The target was a MarR family transcriptional regulator from an unclassified Parcubacteria group organism: MTMDILSESIVIKFGRVQKKLSAFYDRAFDPFHLTLAQFLLLVVLFERNGRTVKEFGATLGLKGGAITPLLDQLERKGYIERRSDQFDRRAVQIMLTEQGRLSEQALRDLFEETNDKISRLLQAKFRKEDVELLAQMVGYVDFSL

The starting design was a 63-residue minibinder: DDDDDDDELEEEFEENQLIYTGAARILAKKSKKGNPNASFMAIIHQILFKLTQLYYKLLKQLQ

Here is the predicted structure of the unmutated complex.
Amino acid sequence: MTMDILSESIVIKFGRVQKKLSAFYDRAFDPFHLTLAQFLLLVVLFERNGRTVKEFGATLGLKGGAITPLLDQLERKGYIERRSDQFDRRAVQIMLTEQGRLSEQALRDLFEETNDKISRLLQAKFRKEDVELLAQMVGYVDFSL
Amino acid sequence: DDDDDDDELEEEFEENQLIYTGAARILAKKSKKGNPNASFMAIIHQILFKLTQLYYKLLKQLQ
């Protein structure tokens, strides 16, 4: 597969924007040893602690196989732990550790601060009207093909 | 035999899905509180989500 076949300079450009945004978040989260993806899993627990991997998948629309490696990383980093349910051993629950609970506000503040920085950088280059027009155009495009 | 390439592509797609749905979820809550930067970023993540889906769908068709 080549990008030239699809005449996808727009797709290539958006892929570059996506990579730059991910890297910007990842650098911002370095002091916590987290990626954006790992932080977003923590947010699910901040909203309601004590979930199985299946419940994570249902909430996020993802397969458990994609979530388990990220949870393993979060556990190694001390943010979560796994606890067995005494009544159903298949119902392993994902719980925030004390470190995880205590980190919640700082991580939320960092995410908001990072979003504010990115928003200001983007609005310095793009008018709000241009972004809204792009959103309308993307909404009109049928991606079913 | 391209099983390793398929696994890497699927992992990248699912991580991107997590990023865009999770970020949109948080930013939608902040947008409801009247934060204009959150509203703008929610639109950005929604656009990237849709375009990323197109990209991976096309990659799967070309395999």

The site lay mostly on target helices and mixed nonpolar residues, such as Phe14, Leu40, Phe111 and Val131, with polar ones, such as Gln18 and Glu47. Loops around Gly61 and Phe143 also contributed. All structures and binding outcomes described here were computed, not measured. Each trial made replacements in the best binder so far, called the template.

Trial 1 made Leu27Ser/Phe40Asn/Tyr55Phe, spanning both helices of the starting binder, which had no reliable placement on the target and hence no assignable contacts. According to the prediction, the binder became worse at holding the target. It remained unplaced, so contacts offered no explanation.

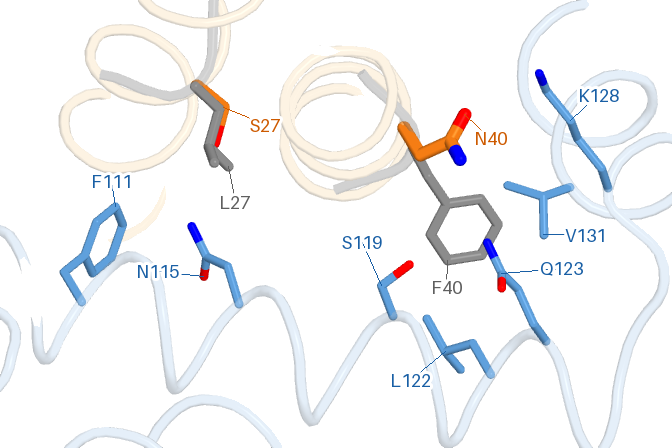
Phe40Asn and Leu27Ser are shown with target Phe111, Ser119 and Leu122, with old side chains gray, new ones orange and target residues blue. In every panel, a dashed line is a polar contact in that particular model; the discussion ignores those that don't recur across predictions.

Trial 2 made Ile47Met in the second helix of the same unplaced template. Per the model, this probably impaired recognition of the target. Methionine is more flexible than isoleucine, but without a trustworthy pose the cause stayed unclear.

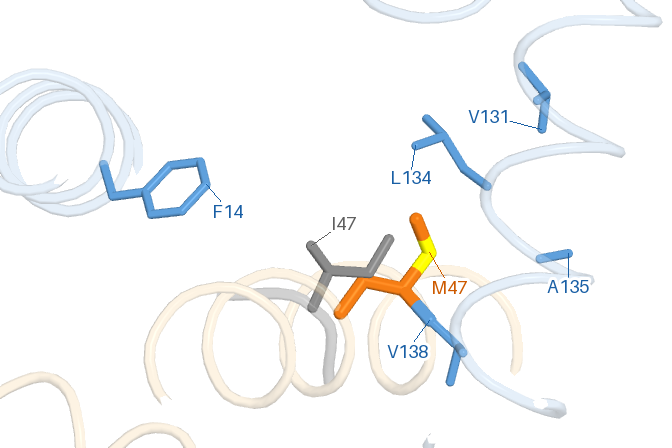
Ile47Met is shown with target Phe14, Leu134 and Ala135.

Trial 3 made Asn37Tyr, exchanging a small amide early in the second helix for an aromatic ring. The variant's affinity was estimated to be lower than the template's. Again there was no dependable pose to interpret, and the starting design was retained.

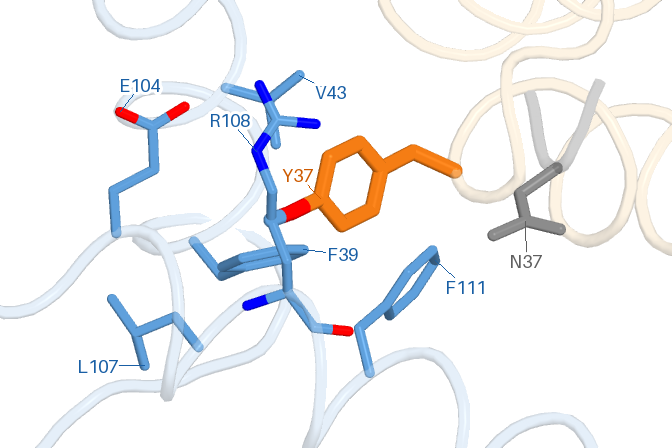
Asn37Tyr is shown with target Phe39, Val43 and Phe111, the old binder overlaid on the new pose.

Trial 4 made Thr21Lys/Leu62Met, one replacement in each helix, where contacts were still unknown. If tested, the model suggested, it should come out ahead, and it became the template. A credible pose emerged, with binder Lys21 against target Leu60 and binder Met62 making no lasting contact. Lysine's long hydrocarbon stem may have supplied useful packing, although neither replacement was tried alone.

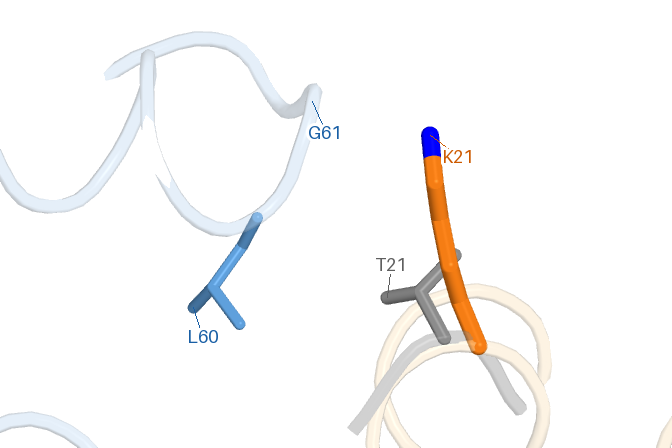
Thr21Lys is shown with target Leu60 and Gly61.

Trial 5 made Ile47Tyr, where the isoleucine rested on target Leu134 and Ala135. Predicted affinity fell steeply, and the pose became uncertain. Since methionine had also lost here, this patch probably preferred a compact, branched side chain to a longer or bulkier one.

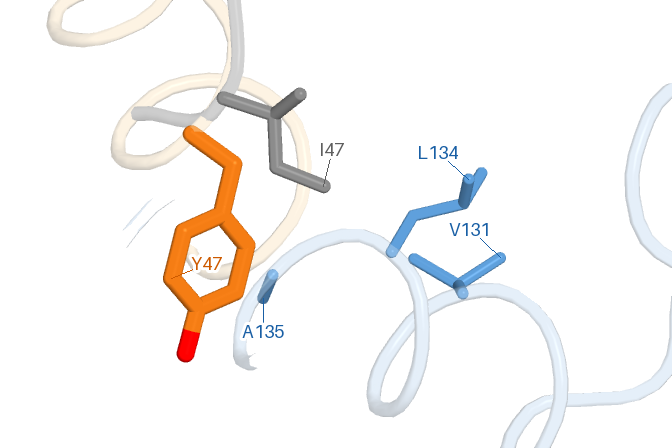
Ile47Tyr is shown with target Val131, Leu134 and Ala135.

Trial 6 made Glu12Val/Leu51Phe/Leu58Ile. In the template, Glu12 grazed target Lys19, Leu51 packed against target Phe14 and Val138, and Leu58 brushed target Ser7 and Leu145. Here the replacements lowered computed binding. No reliable pose remained; crowding by the new ring was one possible cause, inseparable from the other replacements.

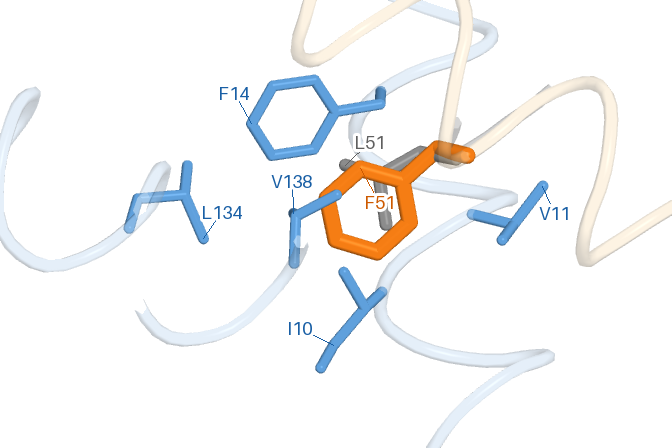
Leu51Phe is shown with target Phe14 and Val138.

Trial 7 made Ile43Leu/His45Phe/Phe49Leu. Binder Ile43 lay against target Val131 and Glu132, His45 packed and hydrogen-bonded with target Tyr25, and Phe49 had no consistent partner. The prediction made this binder better at holding the target, and all three replacements were kept. Binder Leu43 retained the same partners, Phe45 met target Tyr25 without the hydrogen bond, and Leu49 stayed unengaged. Elsewhere, binder Leu18 reached target Leu40, and Lys21 hydrogen-bonded to the backbone of target Gly61. A less polar ring may have suited the tyrosine, but the gain belonged to the combination.

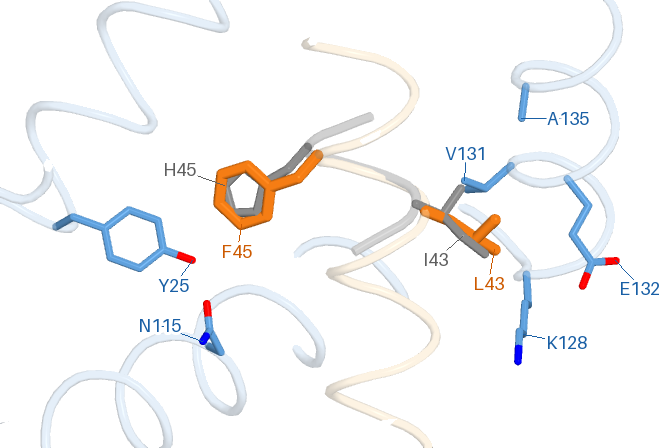
Ile43Leu and His45Phe are shown with target Tyr25, Val131 and Glu132.

Trial 8 made Lys21Phe/Leu27Phe/Leu51Tyr. Binder Lys21 held that backbone bond, Leu27 touched target Phe111 and Asn115, and Leu51 touched target Phe14 and Val138. Per the model, recognition was probably severely impaired. The binder could no longer be placed with confidence. Phenylalanine's side chain cannot donate a hydrogen bond, and the added rings may also have crowded the interface.

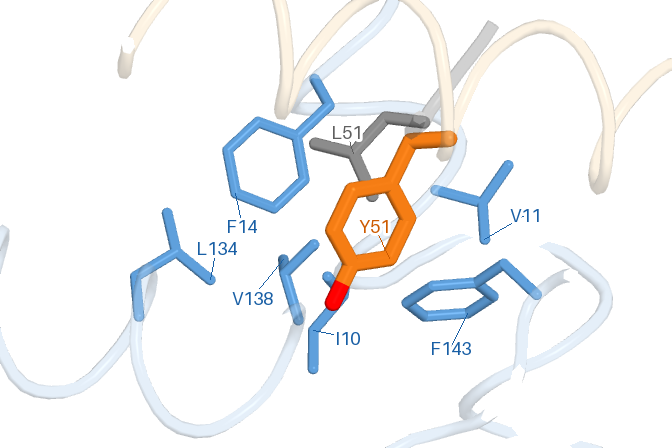
Leu51Tyr is shown with target Val11, Phe14 and Val138.

Trial 9 made Ala23Ser, where the alanine lightly touched target Leu40 and Phe111. Affinity was estimated to be higher than the template's, so the serine was carried forward. It skimmed the same residues and target Leu36, while binder Ile19 lost its packing on target Leu40. These contacts did not explain the gain.

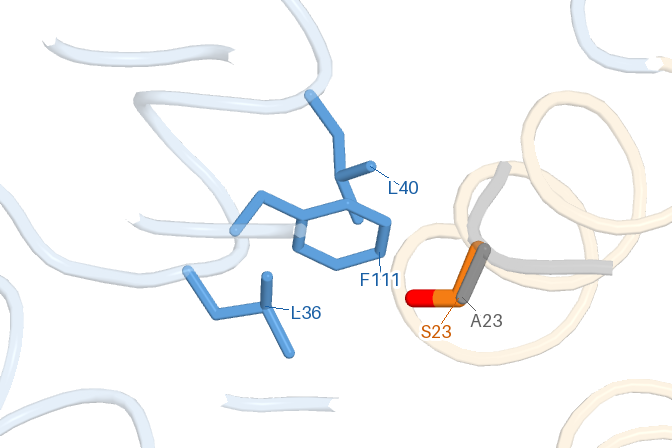
Ala23Ser is shown with target Leu36, Leu40 and Phe111.

Trial 10 made Gly22Ile, where the glycine just reached target Leu40 and Leu60. In a test, the variant would be expected to come out about level with the template, which was retained. Isoleucine packed against both leucines, binder Glu14 hydrogen-bonded to the target backbone at Lys63 and Gly65, and binder Leu18 traded target Leu40 for Leu60. However, binder Lys21 lost its backbone bond and Leu27 left target Phe111, so gains and losses may have cancelled.

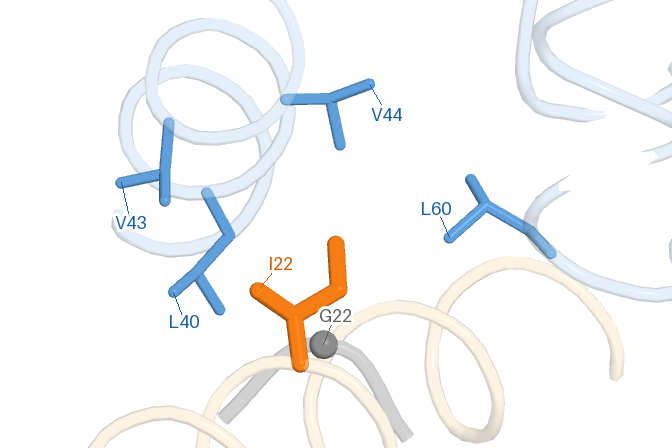
Gly22Ile is shown with target Leu40 and Leu60.

Trial 11 made Gln17Tyr, where the glutamine brushed target Leu62. Modelled affinity slipped. The ring packed against that leucine, but binder Leu18 lost target Leu40 and Lys21 lost its bond to target Gly61. The added contact apparently cost more than it returned.

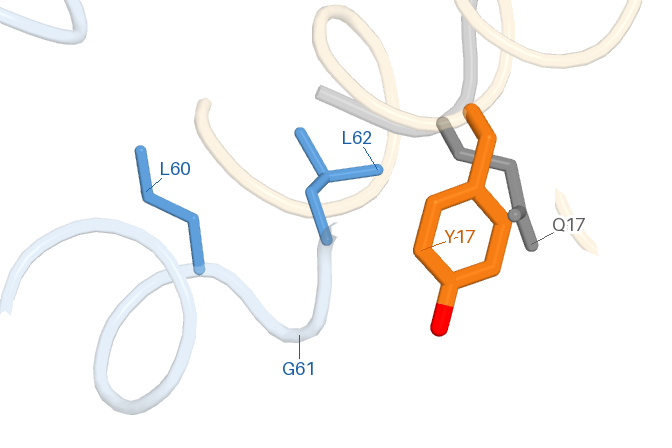
Gln17Tyr is shown with target Leu60, Gly61 and Leu62.

Trial 12 made Ile44Glu, where the isoleucine sat against target Leu122 and Val131. Here the replacement greatly lowered predicted binding, leaving no dependable pose. A carboxylate pressed against these nonpolar residues would probably have shed water without gaining a compensating partner.

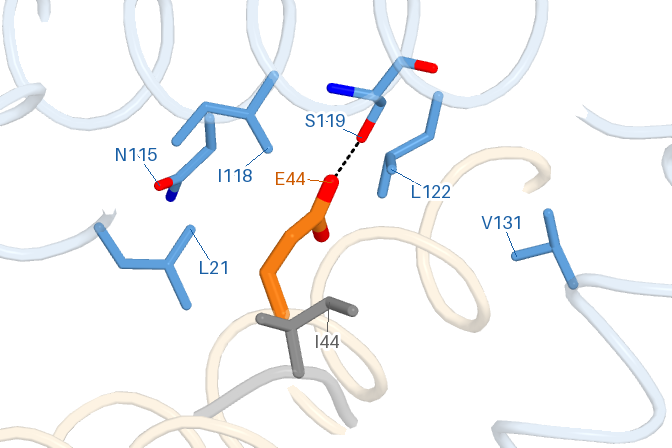
Ile44Glu is shown with target Ile118, Leu122 and Val131.

Trial 13 made Leu58Tyr, where the leucine grazed target Phe143. According to the prediction, the binder was about as good at holding the target as before, and the template stood. Tyrosine found no steady partner, suggesting that this position contributed little at that stage.

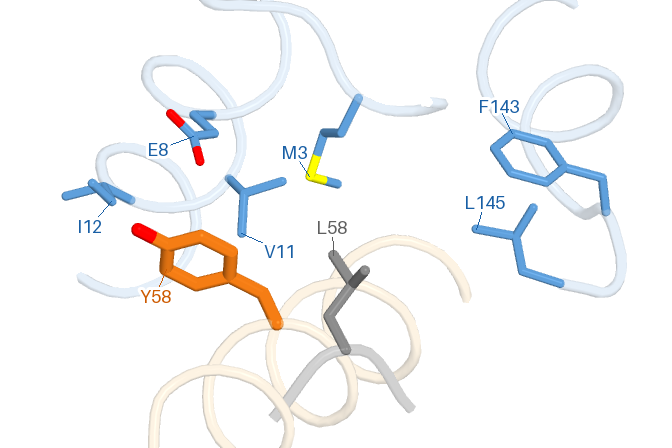
Leu58Tyr is shown with target Val11, Phe143 and Leu145.

Trial 14 made Asn16Asp/Leu18Thr/Leu51Tyr. Binder Asn16 skimmed target Gln18, Leu18 nestled among target Ala37, Leu40, Leu41 and Leu62, and Leu51 met target Ile10, Phe14 and Val138. Per the model, recognition probably suffered greatly. The aspartate remained marginal, the threonine kept only target Leu62, and the tyrosine shifted to target Val11 and Gly15. Binder Phe45 gained target Leu21, but Tyr20 lost its hydrogen bond to target Gln18. Disrupted packing at both leucine positions was a plausible cause, though their shares were unknown.

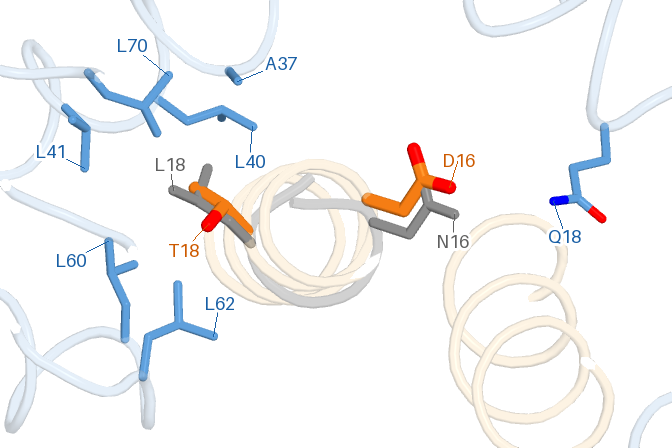
Leu18Thr and Asn16Asp are shown with target Gln18, Leu40 and Leu62.

Trial 15 made Ser23Phe/Leu27His/Lys29Tyr. Binder Ser23 lightly touched target Leu36, Leu40 and Phe111, Leu27 rested on that phenylalanine, and Lys29 formed a salt bridge with target Glu47. Affinity was estimated to be far below the template's. The pose became unreliable, perhaps because the charge pair was removed and a ring was forced into a small residue's space.

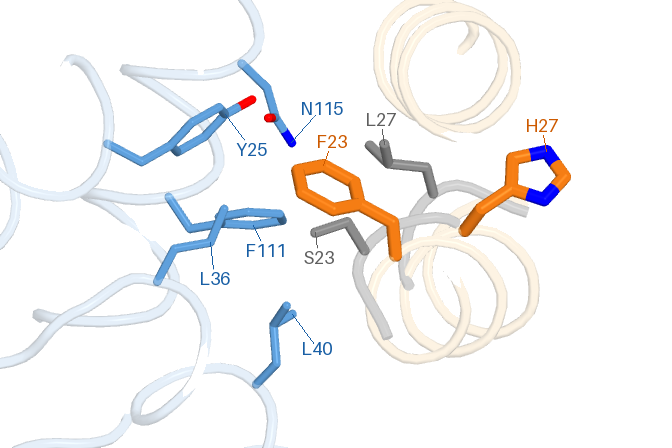
Ser23Phe and Leu27His are shown with target Leu36, Leu40 and Phe111.

Trial 16 made Glu15Gln/Arg25Gln/Lys50Arg. Binder Glu15 lay against target Ala37, Arg25 formed a salt bridge with target Glu47, and Lys50 touched target Val138. If tested, the variant would be expected to trail the template. Binder Gln15 only grazed target Ala66 and Leu70, Gln25 lacked a stable partner, and Arg50 kept the valine contact. Binder Leu18, Ile19 and Phe45 gained packing, but this probably failed to offset losing the salt bridge and Lys21's backbone bond.

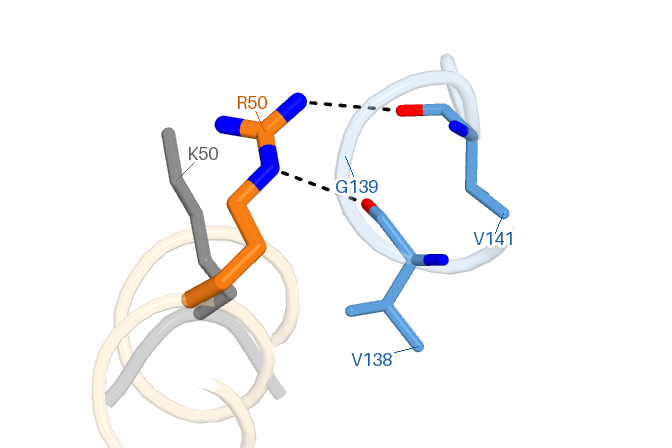
Lys50Arg is shown with target Val138, Gly139 and Val141.

Trial 17 made Leu43Lys/Leu54Ile. Binder Leu43 contacted target Val131 and Glu132, and Leu54 contacted target Phe143. Computed affinity was roughly preserved, and the template stayed. The lysine kept both partners and added a salt bridge to target Glu132, while the isoleucine moved to target Val141, Asp142 and Leu145. Binder Lys50 also bridged to target Asp142, but Phe40 lost target Lys128. The new charge pairs may have gained little over interacting with water.

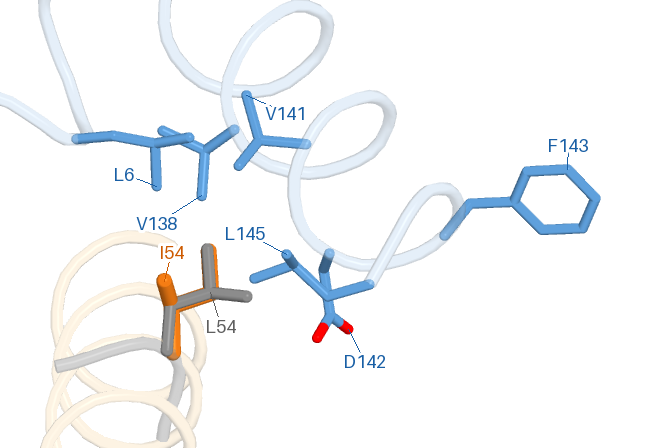
Leu54Ile is shown with target Val141, Asp142, Phe143 and Leu145.

Trial 18 made Thr52Asn, where the threonine scarcely reached target Gln18. Here the replacement raised predicted binding and was kept. Asparagine hydrogen-bonded to that glutamine, binder Tyr55 gained packing on target Gly15 and Gln18, and Leu58 settled against target Val11. Binder Tyr20 stopped packing against the glutamine but still hydrogen-bonded to it. The amide's longer reach probably allowed the new bond and helped seat the helix.

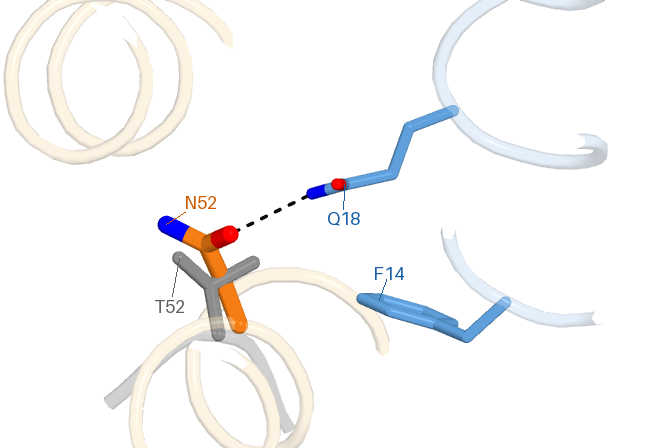
Thr52Asn is shown with target Phe14 and Gln18.

The best design overall, predicted to bind far better than the start, carried Thr21Lys/Ala23Ser/Ile43Leu/His45Phe/Phe49Leu/Thr52Asn/Leu62Met: DDDDDDDELEEEFEENQLIYKGSARILAKKSKKGNPNASFMALIFQILLKLNQLYYKLLKQMQ

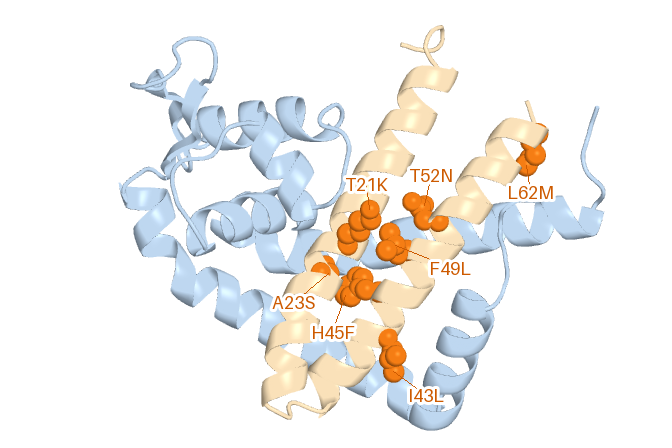
The final complex is shown with the target pale blue, the binder pale orange and side chains differing from the start as orange spheres.

The predictions favored aliphatic packing along both binder helices: Leu18 around target Leu40, Ile44 on target Leu122, Ile47 on target Leu134 and Ala135, and Leu51 on target Phe14 and Val138. Binder rings extended this surface, with Phe40 around target Leu122, Phe45 on target Tyr25 and Tyr55 around target Phe14. The favored polar arrangement placed binder Asn52 and Tyr20 at target Gln18, Lys21 at the backbone of target Gly61, and positively charged Arg25 and Lys29 at target Glu47. Serine was preferred to alanine at binder position 23.

The clearest things to avoid, judging by predictions for single replacements, were a negative charge at binder position 44, methionine or tyrosine at 47, and tyrosine at 17 or 37. Combined replacements argued more tentatively against rings at 51, a small polar residue at 18, and removing the positive charges at 21, 25 and 29. Extra contacts often brought no predicted gain when they displaced existing ones.